# A nanobody against a Streptomyces DUF317 domain-containing protein

The target, a Streptomyces DUF317 domain-containing protein: MWFETSPRHLAGRGDPRHITQALRAAGWSNHSDPDYPHVILASPDQRYALALEPENESYSKWWRISCTSDTENWYAQFGGNTPVEILAGFTDALLAPIPQTAPDVWSTLTAAGWSYTRDERGHELAEHPDGIMQLRRWNRTTSWNTGFIACALLPDSLGGQETVWEAHLGNAPHLAAAFATALVDPAPVARAEFDVPHSHLVTQKPGGRQGNDLAKQHAARLAQARAAAVRNRRTALTTQPIPSSAPAAPIAAGPRR

The starting nanobody: QVQLQESGGGLVQAGGSLRLSCAASGNISSFDSLGWYRQAPGKEREFVAGINDFETKYADSVKGRFTISRDNAKNTVYLQMNSLKPEDTAVYYCAAVRMRMSAEYWGQGTQVTVSS

Here is the predicted structure of the unmutated complex.
């Protein structure tokens, strides 16, 4: 039996196929070793790589995603309790063209009621009203790396904090903005009853009663991922002139033989 | 409370090598990044080398000559400095960053002097 669960940032990991099957539908190739409990995927142009290792003892490193190209390099990682619907904001953005103007991460969060501060050193912090969920941007003068980090944190019994999940989003603002949009989306997510990290912090109500409806939603998501990948390929072709003497065959990005 | 202590500095002739160590009182695998900075007299502190879970990075002036590494079991970060030049003369600082807490931790520094 499935329940509509909110807020989504406390709904737990969900089903990893929400991510991995969508990327496969978008044409990402599978490089996994079938003898190991992992998923390794690469984008068709090889610039993106994703690793999922659910048995990693470090919960902060279950999902690892990288970009390596001549023009863009970054690395991201997501904890095992990162809700897949929030992670999907990040990974679905990989299937779309990079926007010409960087979206405003902070306005997305403040429009959803989060607070925002910037300290003297330029470090930025947005906090959800529940005091649990936060997003930071480390803007440095004394550190060699910058980036966005999202955390769901609870007080523990020893006066410290428990990390429910943590995500290092890299330094690409358009990916951080897509993640933030998914993070603040008030739509509940489907979870089994009490299949959440902290059931007393979420509202669960019967709404996903029909497994057929979930299967239809998943199929629609896969179709959307495939369509986004096709649109992204069309956009790339329209921004790259094709010589008049070129054959009708598609022109691949970069040199191909 | 995290404390960082550098060691391994000293006087060396040009072309020589030194290995700096930075011992941490806490678990270094809990930091988002670890690194080495240096400050020569009358100059601003500059980045030398950094390490995190994904990569290492180096300032252009030291690339190919210096190597950063870490030993999580010993809570220690190292800087192997080879082919030293007089321009490398500075106080070298170890630094650790925990972004989720907006926290930076710095050692007291160790002097490196490279003679002609």
């Amino acid at each position: 039996m499935w329940f509509e669960t909110s807020p989504r940032h406390l709904a737990g990991r969900g089903d990893p196929r929400h991510i991995t099957q969508a990327l496969r539908a978008a044409g990402w190739s599978n490089h996994s070793d079938p003898d190991y409990p992992h998923v390794i995927l690469a984008s068709p142009d090889q610039r993106y790589a994703l690793a999922l290792e659910p048995e990693n003892e470090s919960y902060s490193k279950w999902w690892r995603i990288s970009c390596t190209s001549d023009t863009e390099n970054w690395y991201a990682q997501f904890g095992g309790n990162t809700p897949v619907e929030i992670l999907a904001g990040f990974t679905d953005a990989l299937l779309a063209p990079i926007p010409q103007t960087a979206p405003d991460v902070w306005s997305t969060l403040t429009a959803a009621g989060w607070s925002y501060t910037r300290d003297e050193r330029g470090h930025e912090l947005a906090e959800h009203p529940d005091g649990i969920m936060q997003l930071r941007r480390w803007n440095r003068t004394t550190s060699w790396n910058t980036g966005f980090i999202a955390c769901a944190l609870l007080p523990d019994s020893l006066g410290g904090q428990e990390t429910v999940w943590e995500a290092h989003l890299g330094n690409a603002p358009h990916l951080a903005a897509a993640f933030a949009t998914a993070l603040v989306d008030p739509a509940p997510v489907a979870r089994a009853e009490f299949d959440v990290p902290h059931s007393h912090l979420v509202t669960q109500k019967p709404g996903g009663r029909q497994g057929n409806d979930l299967a239809k939603q998943h199929a629609a998501r896969l179709a959307q991922a495939r369509a986004a990948a096709v649109r992204n390929r069309r956009t790339a072709l329209t921004t790259q002139p094709i010589p008049s003497s070129a054959p009708a065959a598609p022109i691949a990005a970069g040199p191909r033989r | 409370q995290v404390q960082l202590q550098e060691s391994g500095g000293g006087l060396v002739q040009a072309g020589g090598s030194l290995r700096l160590s930075c011992a941490a009182s806490g678990n270094i695998s809990s930091f988002d990044s670890l690194g080495w900075y240096r400050q020569a007299p009358g100059k601003e502190r500059e980045f030398v080398a950094g390490i995190n879970d994904f990569e290492t990075k180096y300032a252009d002036s030291v690339k190919g000559r210096f190597t950063i590494s870490r030993d999580n079991a010993k809570n220690t970060v190292y800087l192997q400095m080879n082919s030293l030049k007089p321009e490398d003369t500075a106080v070298y600082y170890c630094a650790a960053v925990r972004m989720r807490m907006s926290a930076e931790y710095w050692g007291q520094g160790t002097q490196v002097t490279v003679s002609s």

We number both chains sequentially, without an antibody scheme. At the site, the nanobody's CDR2 and framework gather around the target's Trp144, and CDR2 also reaches Lys61 and Tyr75. CDR3 lies against the target's Trp138, Ile149 and Glu166.

Every structure here is a model, and every verdict on binding is a prediction drawn from it, never a measurement. Each variant is compared with the parent sequence, the best design so far.

## 1. p.Lys57Leu/p.Arg100Asp

With p.Lys57Leu/p.Arg100Asp, the modelled interaction gets weaker, and no reliable pose emerges. In the parent, CDR2's Lys57 rests on target Trp144, and CDR3's Arg100 forms a salt bridge with target Glu166. Aspartate could repel that glutamate, though either mutation may be responsible.

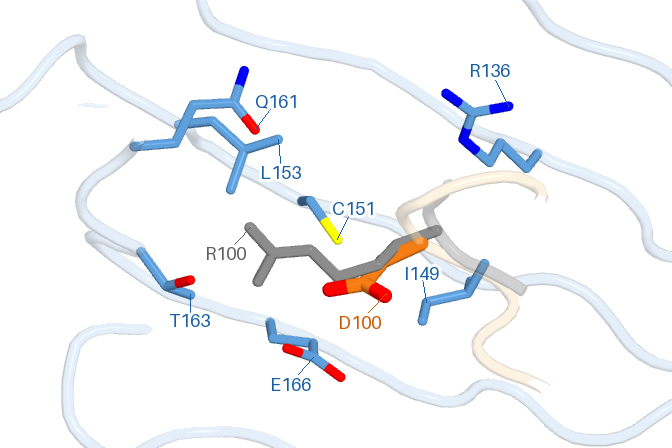
p.Arg100Asp laid onto the parent's pose near target Arg136, Thr163 and Glu166, with the old side chain gray, the new one orange and the target blue. Each close-up shows one of several predicted models, with close polar atoms joined by dashes; the description keeps to bonds found in a majority of the models.

## 2. p.Met101Glu

The CDR3 mutation p.Met101Glu is superior by the score and becomes the parent sequence. Both side chains only graze target Arg136, so the contacts don't explain the gain. A negative charge may simply suit that neighbour.

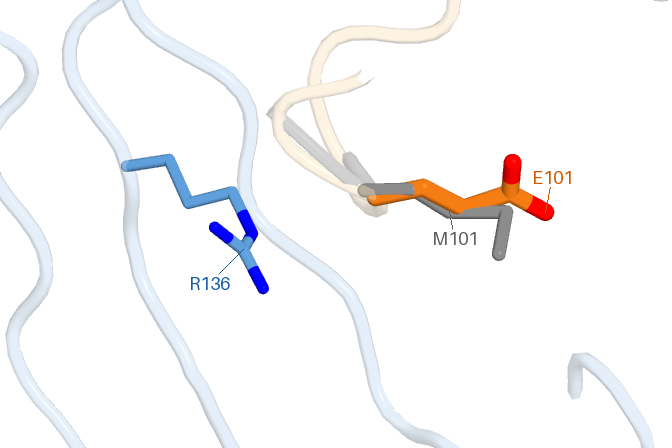
p.Met101Glu beside target Arg136.

## 3. p.Asn52Tyr

In CDR2, p.Asn52Tyr is far inferior by the score. Asn52 sits against target Trp144, and with tyrosine the complex cannot be placed with confidence. There may be too little room for a ring.

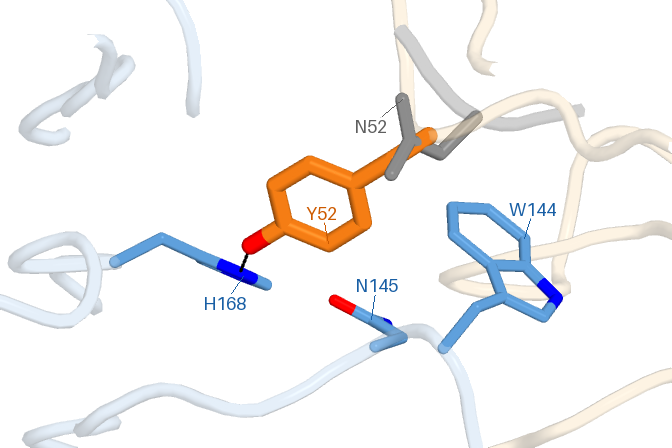
p.Asn52Tyr with target Trp144, Asn145 and His168.

## 4. p.Ser102Pro

With p.Ser102Pro, the modelled interaction gets stronger, and we keep it. This CDR3 position trades a hydrogen bond to target Arg136 for packing against target His123 and Trp138. Proline offers those rings a nonpolar surface and may stiffen the loop. The pose also shifts: the nanobody's Ser33 now hydrogen-bonds to target Trp144, and its Val97 moves from target Trp138 to Arg140.

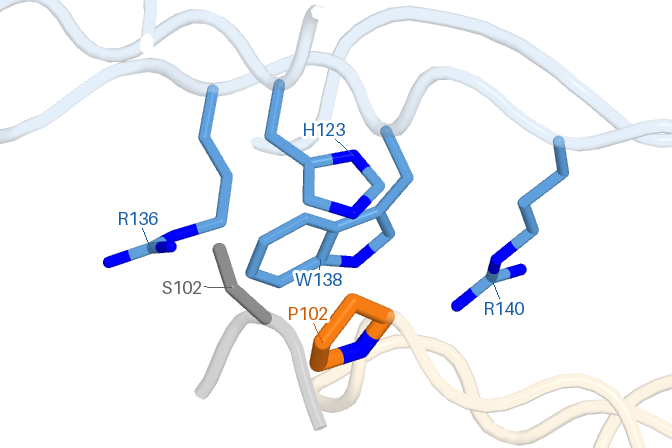
p.Ser102Pro among target His123, Arg136, Trp138 and Arg140.

## 5. p.Val97Trp

Next, p.Val97Trp in CDR3 is inferior by the score. Valine touches target Arg140, and tryptophan adds Thr142 and Ser143. The extra contact doesn't pay, perhaps because a bulky ring fits this polar loop poorly.

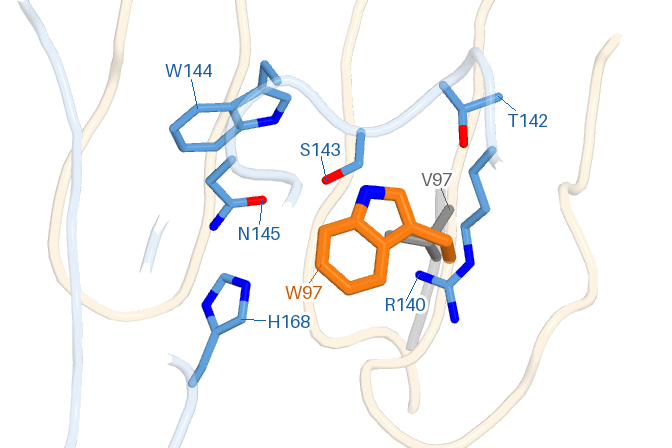
p.Val97Trp near target Arg140, Thr142 and Ser143.

## 6. p.Phe54Tyr/p.Glu55Gln

The CDR2 pair p.Phe54Tyr/p.Glu55Gln strengthens the modelled interaction and is carried forward. Tyr54 keeps phenylalanine's packing on target Arg64 and Tyr75 but loses Gln77. Position 55 exchanges contact with target Tyr75 for a hydrogen bond to Asn73. That bond may help, but we cannot divide the credit.

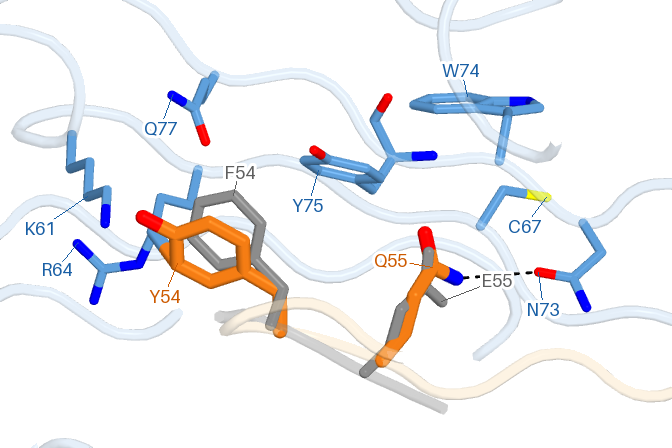
p.Phe54Tyr/p.Glu55Gln with target Arg64, Asn73, Tyr75 and Gln77.

## 7. p.Arg100Tyr

Back in CDR3, p.Arg100Tyr is superior by the score, giving us a new parent sequence. Arginine's salt bridge to target Glu166 and hydrogen bond to Thr163 disappear. Tyrosine instead lies on target Ile149, Glu166 and Ala167 and hydrogen-bonds to the His168 backbone. The nanobody's Tyr54 and Gln55 also gain bonds, to target Gln77 and Asn145 respectively. These strands seem to prefer a ring with a polar tip to a positive charge.

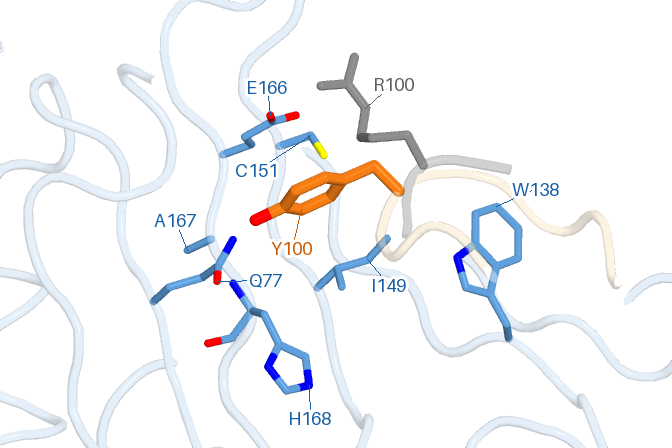
p.Arg100Tyr against target Ile149, Glu166, Ala167 and His168.

## 8. p.Asp53Gly/p.Tyr100Phe

Under p.Asp53Gly/p.Tyr100Phe, the modelled interaction gets much weaker. Glycine removes CDR2's salt bridge to target Lys61. Phenylalanine preserves the ring's packing but, lacking a hydroxyl, loses the bond to target His168. The bonds just gained by the nanobody's Tyr54 and Gln55 go too. Either mutation could account for the drop.

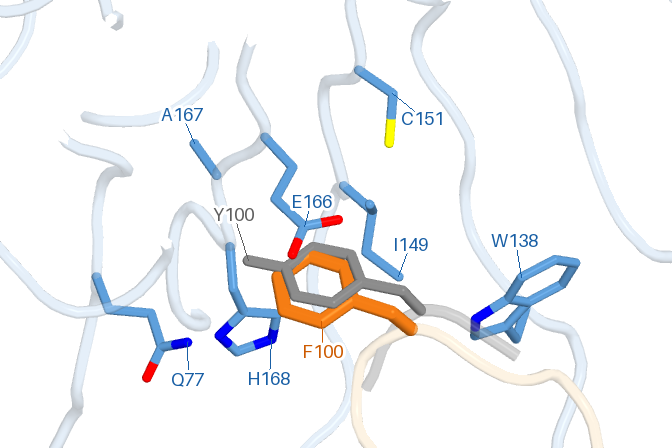
p.Tyr100Phe with target Ile149, Glu166, Ala167 and His168.

## 9. p.Ser33Leu/p.Asp53Met

The variant p.Ser33Leu/p.Asp53Met is far inferior by the score and has no dependable pose. CDR1's Ser33 normally hydrogen-bonds to target Trp144, while Asp53 pairs with target Lys61. Neither greasy replacement can supply those polar interactions, a plausible reason for the decline.

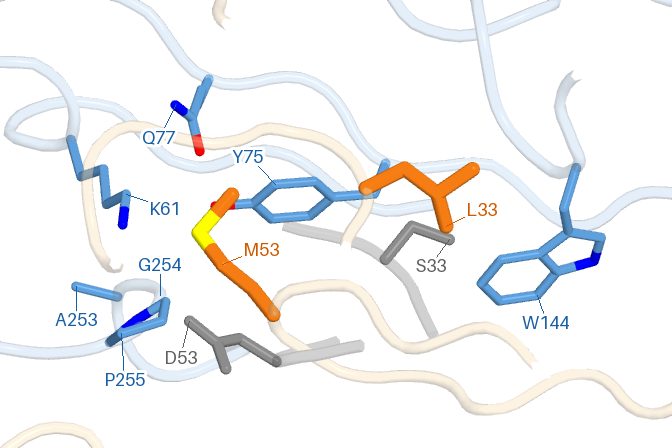
p.Ser33Leu/p.Asp53Met near target Lys61, Tyr75 and Trp144.

## 10. p.Asn52Asp

With p.Asn52Asp, the score is essentially level, so the parent sequence stays. Aspartate, similar in size, keeps the packing on target Tyr75 and Trp144 and adds a hydrogen bond to Tyr75. Meanwhile the nanobody's Gln55 loses its bonds to target Asn73 and Asn145, possibly cancelling the benefit.

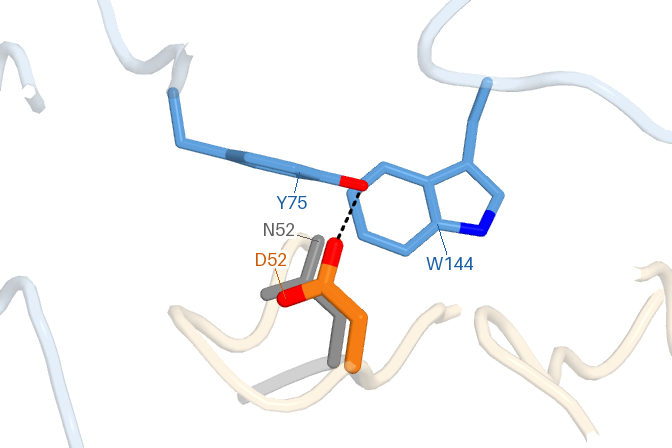
p.Asn52Asp beside target Tyr75 and Trp144.

## 11. p.Val97Gln/p.Glu101Val

The modelled interaction weakens sharply with p.Val97Gln/p.Glu101Val, and the pose becomes uncertain. In the parent, Val97 touches target Arg140, and Glu101's backbone bonds to target Trp138 and Arg140. Glutamine may be too long, or branched valine may disturb that backbone.

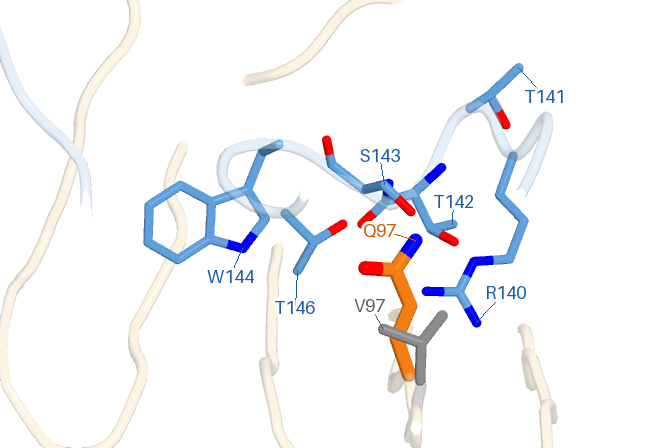
p.Val97Gln laid onto the parent's pose near target Arg140, Thr142 and Trp144.

## 12. p.Pro102Phe

By the score, p.Pro102Phe is greatly inferior. Proline nestles against target His123 and Trp138, whereas phenylalanine yields no trustworthy pose. Being nonpolar is apparently not enough; proline's compactness or rigidity probably matters.

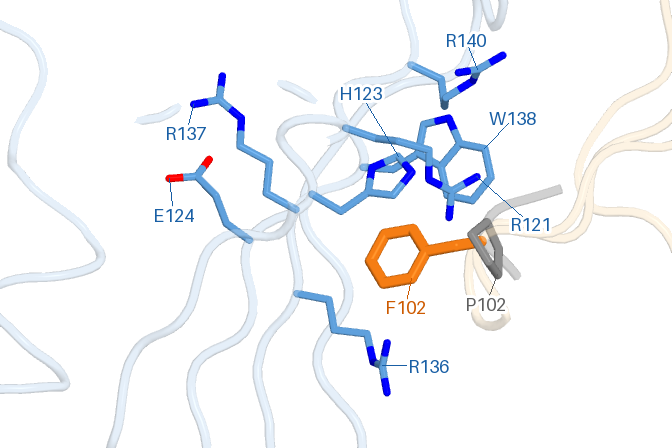
p.Pro102Phe among target His123, Trp138 and Arg140.

## 13. p.Asn52Asp/p.Val97Ser

With p.Asn52Asp/p.Val97Ser, the modelled interaction gets stronger, and both mutations enter the parent sequence. Ser97 hydrogen-bonds to target Arg140 and Thr142, where valine only packed on Arg140. Asp52 leaves target Tyr75, stays on Trp144 and bonds to Asn145. CDR1 gains bonds to target Thr142 and Asn145, while CDR2 loses those to Asn73 and Gln77. Since p.Asn52Asp alone made little difference, serine is the likely driver, although it may need the aspartate.

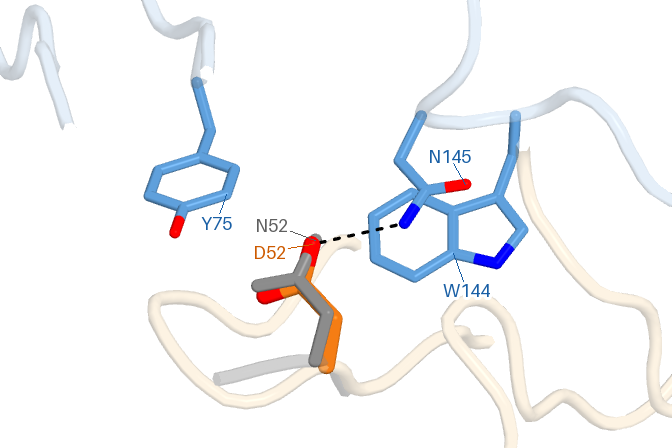
p.Asn52Asp with target Tyr75, Trp144 and Asn145.

## 14. p.Ser97Tyr

The single mutation p.Ser97Tyr is far inferior by the score. Tyrosine reaches target Asn145 with a hydrogen bond, but merely packs on Arg140 and Thr142, where serine bonded. CDR1's new bonds also vanish. As with tryptophan, bulk here seems to interfere with the fit to the target loop.

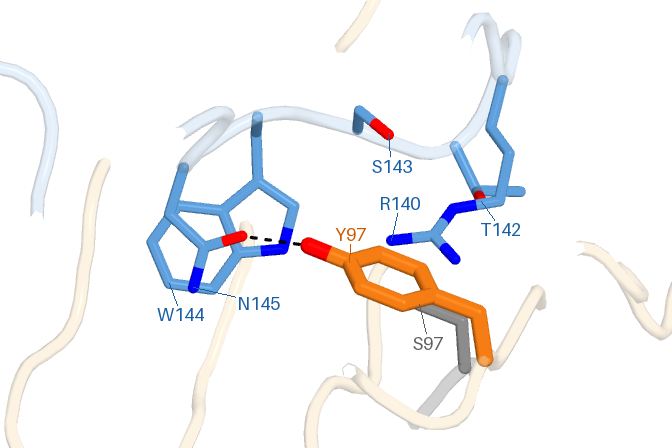
p.Ser97Tyr near target Arg140, Thr142 and Asn145.

## 15. p.Tyr54Phe/p.Ala95Arg

For p.Tyr54Phe/p.Ala95Arg, the modelled interaction is much weaker, without a convincing pose. Tyr54 rests on target Tyr75, and Ala95, at the base of CDR3, just brushes target Thr142. Earlier parents tolerated Phe54, so suspicion falls on the long, charged arginine, though it isn't tested alone.

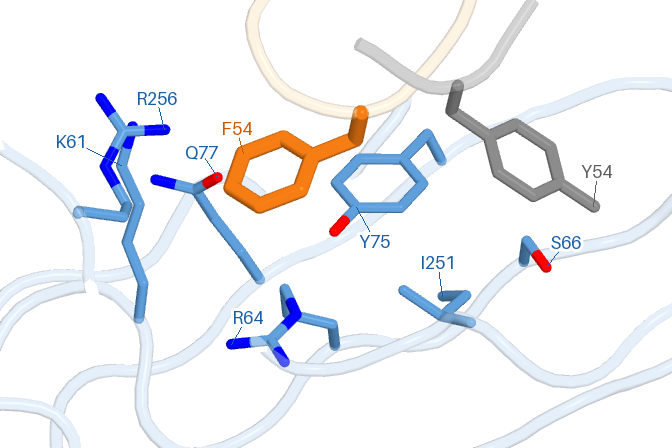
p.Tyr54Phe with target Arg64, Tyr75 and Gln77.

## 16. p.Gly50Val/p.Arg98Thr

The pair p.Gly50Val/p.Arg98Thr proves far inferior by the score and leaves the pose unresolved. CDR2's Gly50 lightly touches target Trp144, and CDR3's Arg98 bonds through its backbone to target Arg140. Valine could crowd the tryptophan, or threonine could reshape CDR3.

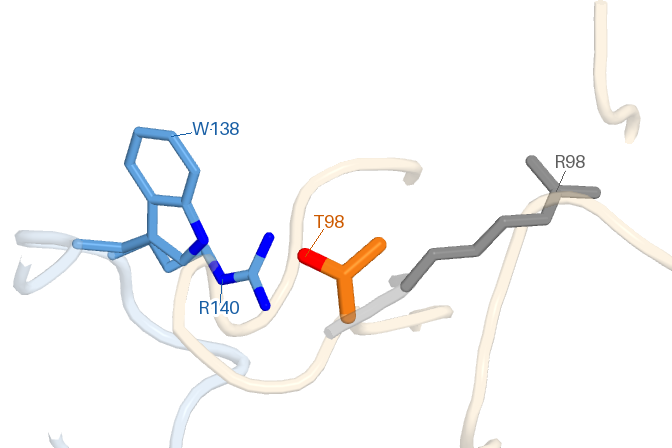
p.Arg98Thr laid onto the parent's pose beside target Trp138 and Arg140.

## 17. p.Ser33Asp/p.Tyr100Phe

With p.Ser33Asp/p.Tyr100Phe, the modelled interaction gets weaker. Asp33 only skims the target, losing serine's bonds to Trp144 and the Thr142 backbone. Phe100 still packs but forfeits tyrosine's bonds to target Gln77 and His168. Both hydroxyls look useful, though their contributions aren't separated.

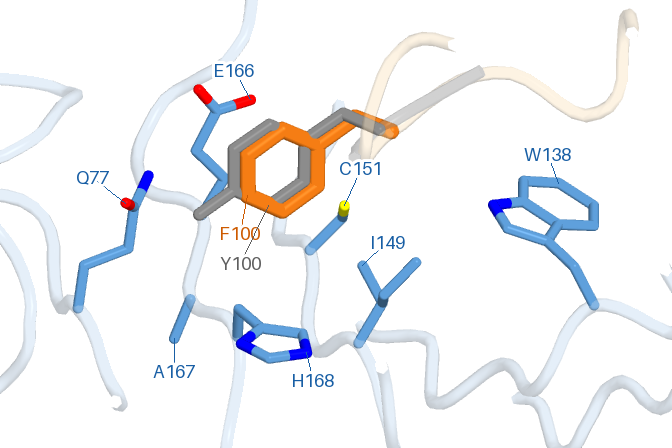
p.Tyr100Phe with target Gln77, Ile149, Glu166 and His168.

## The best design and what the target wants

Variant 13 is the best overall, far superior to the start by the score, with a confidently predicted interface. It carries p.Asn52Asp/p.Phe54Tyr/p.Glu55Gln/p.Val97Ser/p.Arg100Tyr/p.Met101Glu/p.Ser102Pro.

Its sequence: QVQLQESGGGLVQAGGSLRLSCAASGNISSFDSLGWYRQAPGKEREFVAGIDDYQTKYADSVKGRFTISRDNAKNTVYLQMNSLKPEDTAVYYCAASRMYEPAEYWGQGTQVTVSS

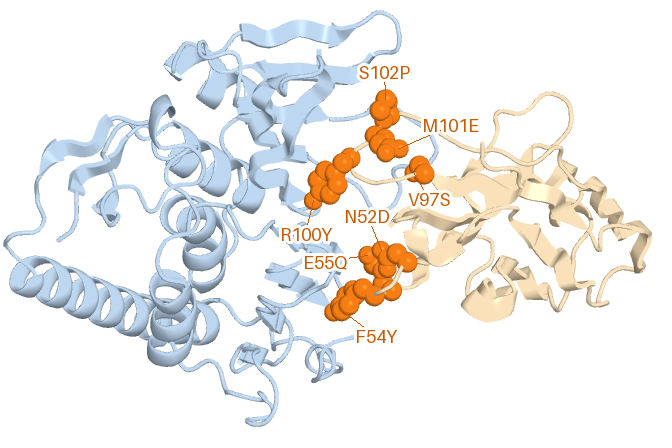
The final complex, with the target pale blue, the nanobody pale orange and the side chains that differ from the start as orange spheres.

The predictions favor small, polar nanobody residues against the target loop from Arg140 to Asn145: serine at 33 and 97, and aspartate or asparagine at 52. The nanobody's Phe47, Gln55 and Lys57 help surround target Trp144, while its Tyr37, Glu104 and Trp106 meet target Thr141 and Thr142.

Beyond that loop, the models prefer tyrosine at nanobody position 100, packing and hydrogen-bonding along the target's strands, glutamate at 101, and proline at 102 against target Trp138. The best design also keeps an acid at 53 for target Lys61 and a ring at 54 for target Tyr75.

The predictions argue against large aromatics at 52, 97 and 102. Less certainly, because those mutations come in pairs, they discourage enlarging Gly50 or Ala95 and removing the polar groups at 33, 53 and 100.